# Shaping a nanobody against acetaldehyde dehydrogenase

An arginine stood out on one helix of acetaldehyde dehydrogenase, offering a long stem to pack against and a charged tip for hydrogen bonds. The surface around it was the site for the nanobody we'll follow here. The structures were computed, and the effects on binding were likewise judged by a model rather than measured.

Target: MVDTVIATPEAEALIQRLIAQHGPVMFFLSGGCCEGSAPNCYPRGEFVVGPADILLGQIAASPFYISRSQYEFSKHTQLIIDVVPGRGGMFSLEGPEGYSFHLRSRLFTDEEIAELFP

Starting nanobody: EVQLLESGGGEVQPGGSLRLSCAASGFTISSDPMSWYRQAPGKQREWVSVINDKGSAYYAESVKGRFTISRDNAKNTLYLQMSSLRAEDTAVYYCAKLDYPPFPGSPTYWGQGTLVTVKP

Co-folded model of the target and the binder:
Amino acid sequence: MVDTVIATPEAEALIQRLIAQHGPVMFFLSGGCCEGSAPNCYPRGEFVVGPADILLGQIAASPFYISRSQYEFSKHTQLIIDVVPGRGGMFSLEGPEGYSFHLRSRLFTDEEIAELFP
Amino acid sequence: EVQLLESGGGEVQPGGSLRLSCAASGFTISSDPMSWYRQAPGKQREWVSVINDKGSAYYAESVKGRFTISRDNAKNTLYLQMSSLRAEDTAVYYCAKLDYPPFPGSPTYWGQGTLVTVKP
């Protein structure tokens, strides 16, 4: 089955370091087109996932959640989590390291759409 | 150069215990986060535990309460004490060193792995 969310090698390396510093983590991508362009990374168990939020998949062995509104906007795209220099989102764990997670996406092919939405 | 050599794997019955060792060379083991990962046949490598440079330890939920990570700075060696072993713990266990500071492309250094088999 095609992955709905993946991480670049650089993002995976940063996530491994965040786990070393903070323990298990999780990701959340909220709604809104422009402000939802970067997922936040939180310690697992400290962020309360709402009943409408969707577990989209895993990156670097860490669960990746998405709000329903953002899912409806992006469900036909593969989300690709990258990292760039930056300060990260407020309360997102990567900021003190001098980096920010960065969202990229690509449209699924027709074949992938058929597999995901039979 | 950084080298990591795992040992202590073997066969054990369910409920048994094993202690894995990871002998480190080329760096001081207390200066960087050190981690254990495992990979079962046909599965992706999964994180097991980490001890950071300040001595705090964290565990995957599946092993919490059963595994203990530690290090002996005098021997420059990382340990994983495994107890209450289950069949699902069967995997090759890898020691890993995480570099500081993190930047895109920072290497993770891996050992060769040591096989743990939990027999029925």

Residues were numbered sequentially along each chain, not by an antibody scheme. At the outset, the binder's CDR3 loop lay across that arginine, Arg17, and reached the target's Glu10, Gln16, Gln21, Val83 and Tyr99. CDR1, CDR2 and the framework covered the helix's end and the loop beyond, from target Ile19 to Pro24. Each variant was built on the best design so far, which I'll call the template.

## 1. Positions 98 and 101

We began in CDR3, with isoleucine in place of Leu98 and glycine in place of Pro101. The leucine had rested on target Gln16, while the proline only grazed Arg17. The modelled interaction got stronger, and this variant became the template.

Ile98 reached both Gln16 and Arg17, and the backbone of Gly101 hydrogen-bonded to Arg17. Nearby, binder Tyr100 and Phe103 gained packing, while Pro102 and Pro104 lost some. Removing a proline ring may have let the loop settle around the arginine, but neither change was tested alone.

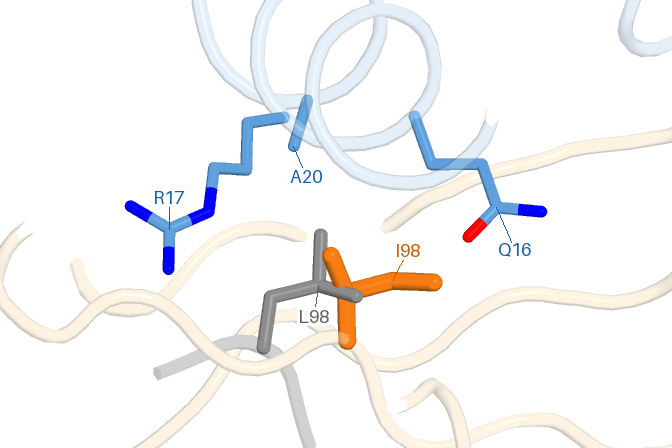
Isoleucine (orange) in place of the binder's Leu98 (gray), with target Gln16, Arg17 and Ala20 in blue. Here and below, any dashes link polar atoms that lie close in one sampled model; the text goes by what most predictions agree on, which may be fewer bonds.

## 2. Position 58

In CDR2 came phenylalanine in place of Tyr58, which lay against target His22 and Gly23. The modelled interaction held about steady, so the template stayed.

Phenylalanine kept both contacts and added target Gln21. The tyrosine's hydroxyl was apparently dispensable.

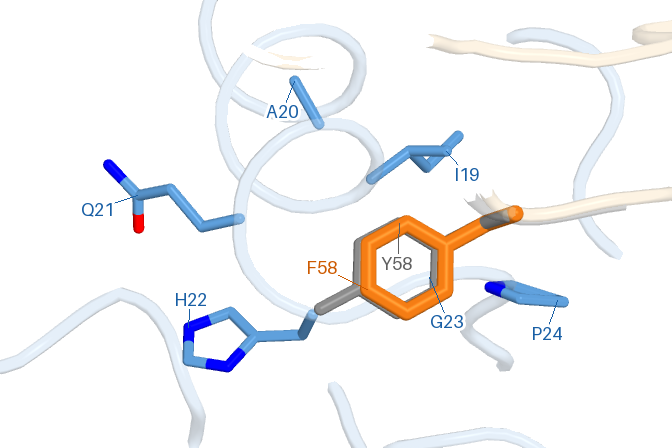
Phenylalanine in place of Tyr58, beside target Gln21, His22 and Gly23.

## 3. Position 52

This variant put tryptophan in place of Asn52, a CDR2 residue that hydrogen-bonded to the backbone of target Ala20. The result was a far weaker modelled interaction, and the change was dropped.

No reliable arrangement of the complex emerged. A bulky indole probably couldn't reproduce the small amide's bond in the space available.

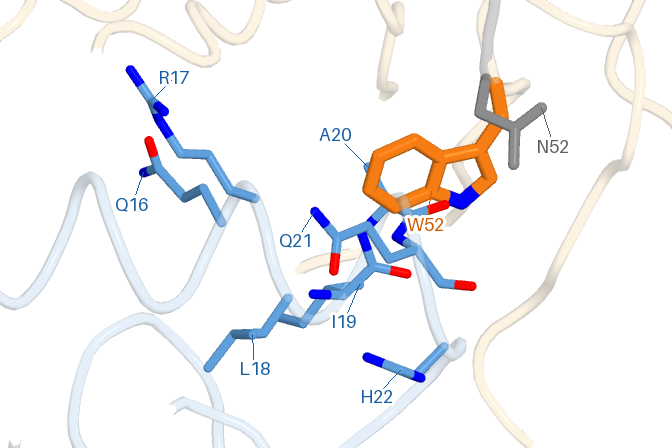
Tryptophan in place of Asn52, overlaid on the earlier pose near target Ile19, Ala20 and Gln21.

## 4. Positions 50 and 105

Next came threonine in place of Val50 in CDR2, with glutamine in place of Gly105 in CDR3. The valine had sat against target Ile19 and Ala20, and the glycine had brushed Arg17. The modelled interaction weakened sharply, and neither change was kept.

The model couldn't place this binder with confidence. A hydroxyl may have been unwelcome on that nonpolar patch, or glutamine may have crowded the loop.

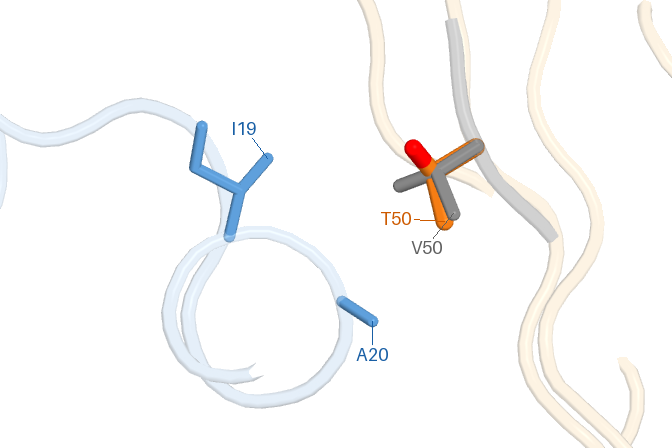
Threonine in place of Val50, overlaid on the earlier pose beside target Ile19 and Ala20.

## 5. Positions 100 and 103

Here CDR3 took arginine in place of both Tyr100 and Phe103. The tyrosine had leaned on target Gln21. The phenylalanine had nestled among target Glu10, Ala13, Leu14, Arg17 and Tyr99, with a backbone hydrogen bond to Tyr99. The pair made the modelled interaction far weaker and was discarded.

There was no dependable pose to inspect. Added positive charge near Arg17 was a plausible cause, though the blame couldn't be assigned to either position.

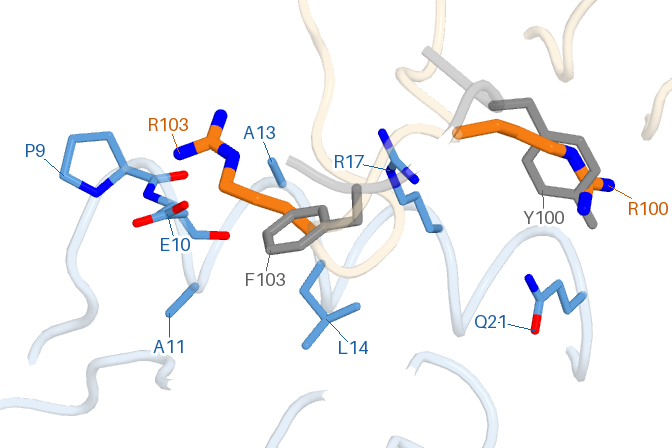
Arginines in place of Tyr100 and Phe103, overlaid on the earlier pose near target Glu10, Leu14, Arg17 and Gln21.

## 6. Position 100

Then came threonine in place of Tyr100, the CDR3 ring resting on target Gln21. The modelled interaction strengthened, and Thr100 entered the template.

The threonine made no lasting contact of its own, but the backbone of binder Pro104 gained a hydrogen bond to target Arg17. The benefit may therefore have come through the loop's shape.

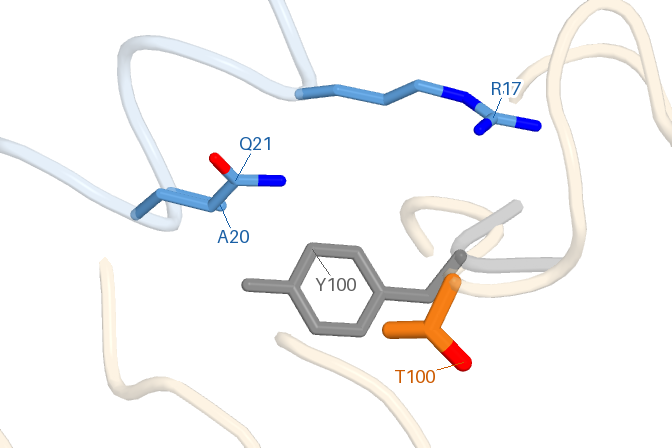
Threonine in place of Tyr100, with target Arg17, Ala20 and Gln21.

## 7. Position 58

Back in CDR2, valine went in place of Tyr58, which covered target His22 and Gly23. The modelled interaction got much weaker, and the template kept its tyrosine.

The binder's position became uncertain. Glycine leaves backbone exposed for a flat ring to lie on, and short, branched valine probably couldn't cover it as tyrosine and phenylalanine had.

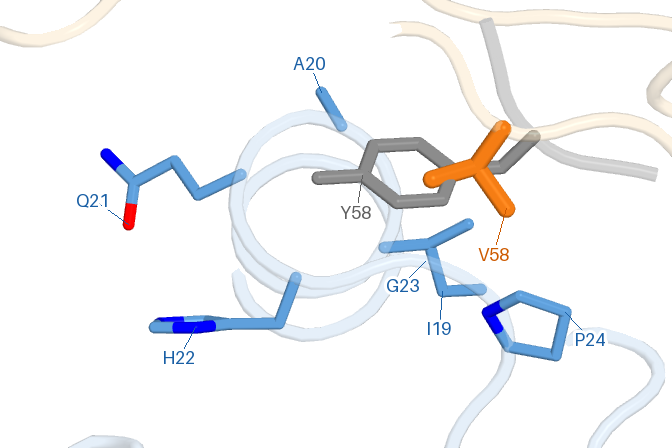
Valine in place of Tyr58, near target His22 and Gly23.

## 8. Position 103

This variant carried valine in place of Phe103, the CDR3 residue then touching target Glu10, Ala13, Leu14, Arg17, Val83 and Tyr99. A weaker modelled interaction followed, leaving the template unchanged.

Valine only skimmed Arg17 and Tyr99. Binder Pro104 gained contact with target Tyr99 but lost its bond to Arg17, and framework Gln44 lost its packing on target Gln58. In this template, the smaller side chain seemed to give up more than its neighbour recovered.

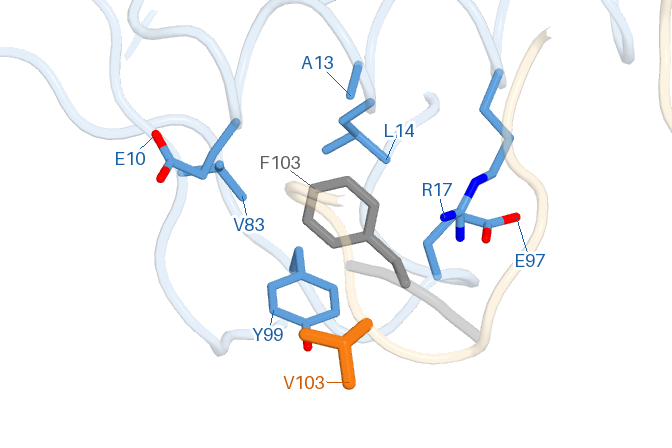
Valine in place of Phe103, among target Leu14, Arg17, Val83 and Tyr99.

## 9. Positions 103 and 105

Valine in place of Phe103 was now paired with serine in place of Gly105. The ring had the same broad contacts, and the glycine lightly touched target Arg17. The modelled interaction came out weaker than the template's, and the pair was set aside.

Ser105 reached target Glu10, but Val103 again made only glancing contact. Binder Pro104 again traded its bond to Arg17 for packing on target Tyr99. Serine apparently couldn't make up for the ring here.

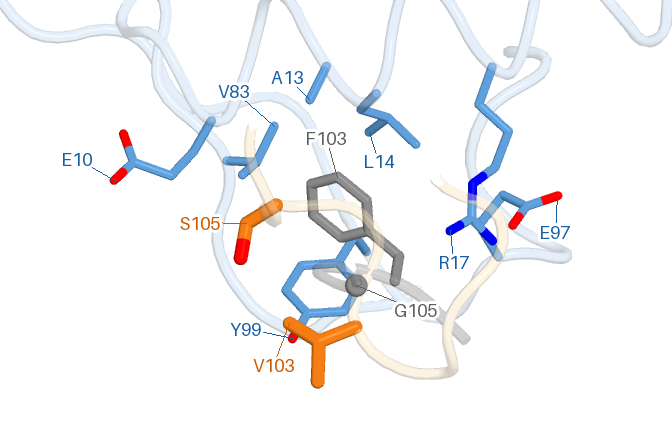
Valine in place of Phe103 and serine in place of Gly105, with target Glu10, Arg17 and Tyr99.

## 10. Position 58

What about leucine in place of Tyr58, over target His22 and Gly23? It left the modelled interaction far weaker and wasn't carried forward.

No trustworthy pose was found. Leucine is greasy and longer than valine, so this suggested that the site needed a ring's flat shape as well as nonpolar surface.

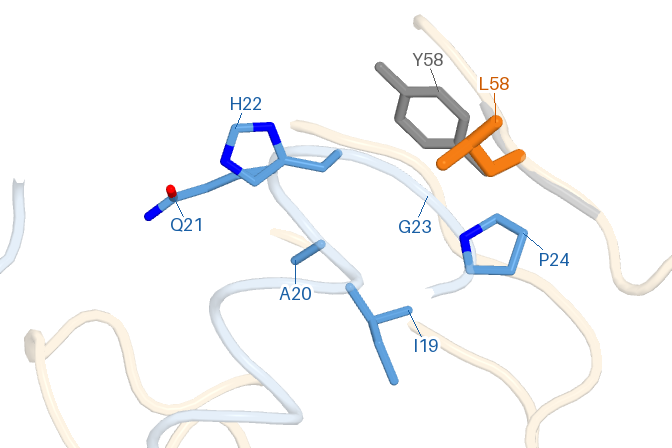
Leucine in place of Tyr58, overlaid on the earlier pose by target His22 and Gly23.

## 11. Position 98

In CDR3, glutamine went in place of Ile98, which pressed against target Gln16 and Arg17. The modelled interaction became much weaker, so isoleucine stayed.

The model settled on no clear complex. Both target residues have hydrocarbon stems beneath their polar tips, and those stems likely suited leucine or isoleucine better than a flexible amide.

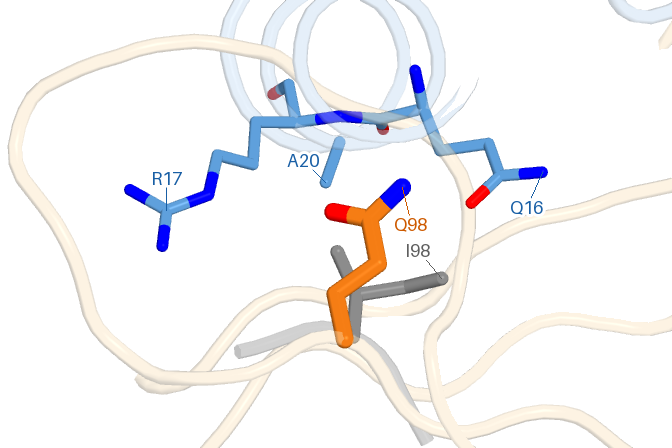
Glutamine in place of Ile98, overlaid on the earlier pose with target Gln16, Arg17 and Ala20.

## 12. Position 52

This change put aspartate in place of Asn52, the CDR2 partner of target Ala20's backbone. It greatly weakened the modelled interaction, and the template stood.

With the pose uncertain, chemistry offered a likely reason. Aspartate matches asparagine in size, but its charged side chain can't donate a hydrogen bond to a backbone carbonyl. Together with the tryptophan result, that pointed to a need for a compact donor.

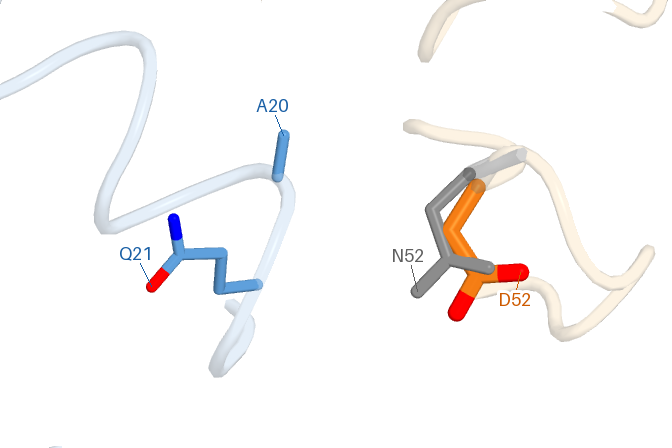
Aspartate in place of Asn52, overlaid on the earlier pose beside target Ala20 and Gln21.

## 13. Positions 57 and 105

Isoleucine in place of Ala57 came together with serine in place of Gly105. The alanine, in CDR2, had no consistent target contact, and the glycine just grazed target Arg17. The modelled interaction grew stronger, and both changes joined the template.

Ile57 made no steady contact either. Ser105 only brushed target Ala13 and Arg17, and binder Pro104 lost its hydrogen bond to Arg17. The contacts didn't explain this gain.

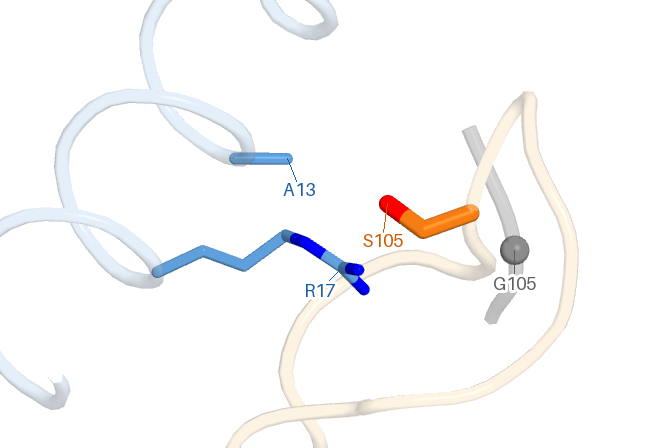
Serine in place of Gly105, near target Ala13 and Arg17.

## 14. Position 58

Next was threonine in place of Tyr58, which in this template lay on target His22 and Gly23 and hydrogen-bonded to the backbone of Gln21. The modelled interaction was far weaker, and tyrosine was retained.

The binder couldn't be placed reliably. A hydroxyl on a short side chain seemed no substitute for the ring.

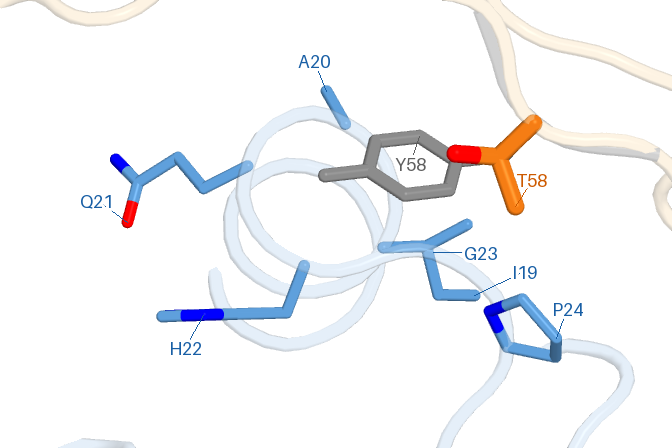
Threonine in place of Tyr58, with target Gln21, His22 and Gly23.

## 15. Positions 52 and 103

This variant combined histidine in place of Asn52 with asparagine in place of Phe103. Asn52 had bonded to target Ala20's backbone, while Phe103 now rested on just Arg17 and Tyr99 of the target. Together they gave a much weaker modelled interaction, and both were dropped.

No convincing pose emerged. Earlier results made the loss of Asn52 a suspect, but a polar residue at 103 could also have contributed.

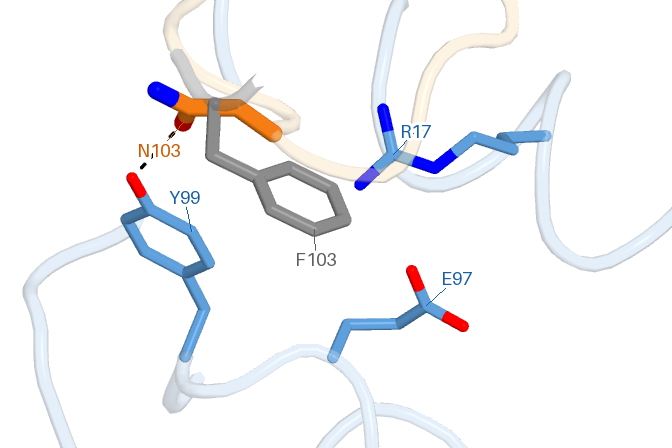
Asparagine in place of Phe103, near target Arg17, Glu97 and Tyr99.

## 16. Position 103

Valine went in place of Phe103 on the template carrying Ile57 and Ser105, where the ring lay against target Arg17 and Tyr99. The modelled interaction got stronger, and the change was kept.

Valine itself scarcely touched those residues, but binder Pro104 gained packing on target Arg17 and Glu97, and Ser105 on target Glu10. With the ring already less engaged, removing it perhaps cost little and let its neighbours approach.

This design differed from variant 9 only by Ile57. That residue therefore mattered in this combination, although no direct contact showed why.

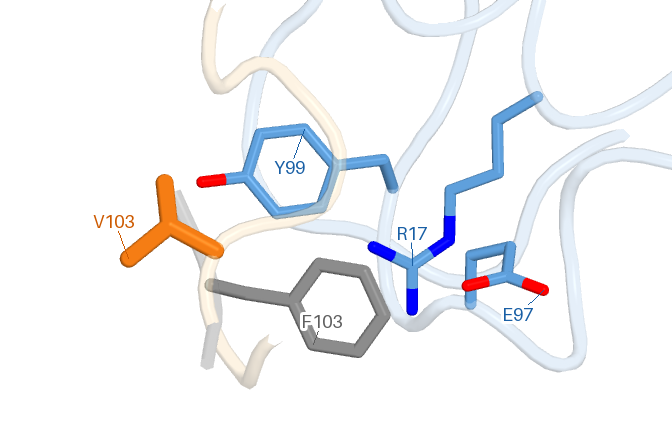
Valine in place of Phe103, beside target Arg17, Glu97 and Tyr99.

## What the predictions favored

Variant 16 was the best design overall, with a far stronger modelled interaction than the starting nanobody. It carried Ile57, Ile98, Thr100, Gly101, Val103 and Ser105.

Final nanobody: EVQLLESGGGEVQPGGSLRLSCAASGFTISSDPMSWYRQAPGKQREWVSVINDKGSIYYAESVKGRFTISRDNAKNTLYLQMSSLRAEDTAVYYCAKIDTGPVPSSPTYWGQGTLVTVKP

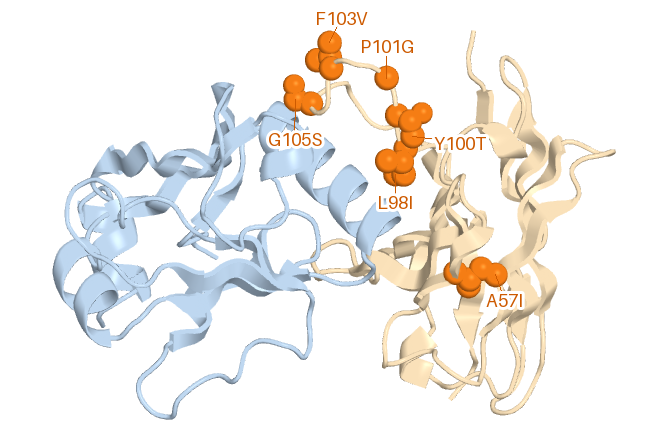
The whole final complex, with the target pale blue, the binder pale orange and the side chains that differ from the start as orange spheres.

So what did this target want? The predictions favored a CDR3 fitted around target Arg17. The binder's nonpolar Ile98 and Pro104 packed against it, Asp99 supplied a salt bridge, and the backbones of Asp99 and Gly101 added hydrogen bonds. The framework extended the interface, with Trp47 on target Ile19 and Pro24, and Gln44 and Arg45 at target Gln58, though those positions were never varied.

In CDR2, the predictions favored asparagine at 52, bonded to target Ala20's backbone, and an aromatic ring at 58, over target His22 and Gly23. Smaller residues suited 100 and 103, but valine at 103 helped only with Ile57 and Ser105 present.

The changes to avoid, by these predictions, were a nonaromatic residue at 58, tryptophan or aspartate at 52, and polar glutamine at 98. Three combinations were also strongly disfavored, though judged only as pairs: arginines at 100 and 103, Thr50 with Gln105, and His52 with Asn103.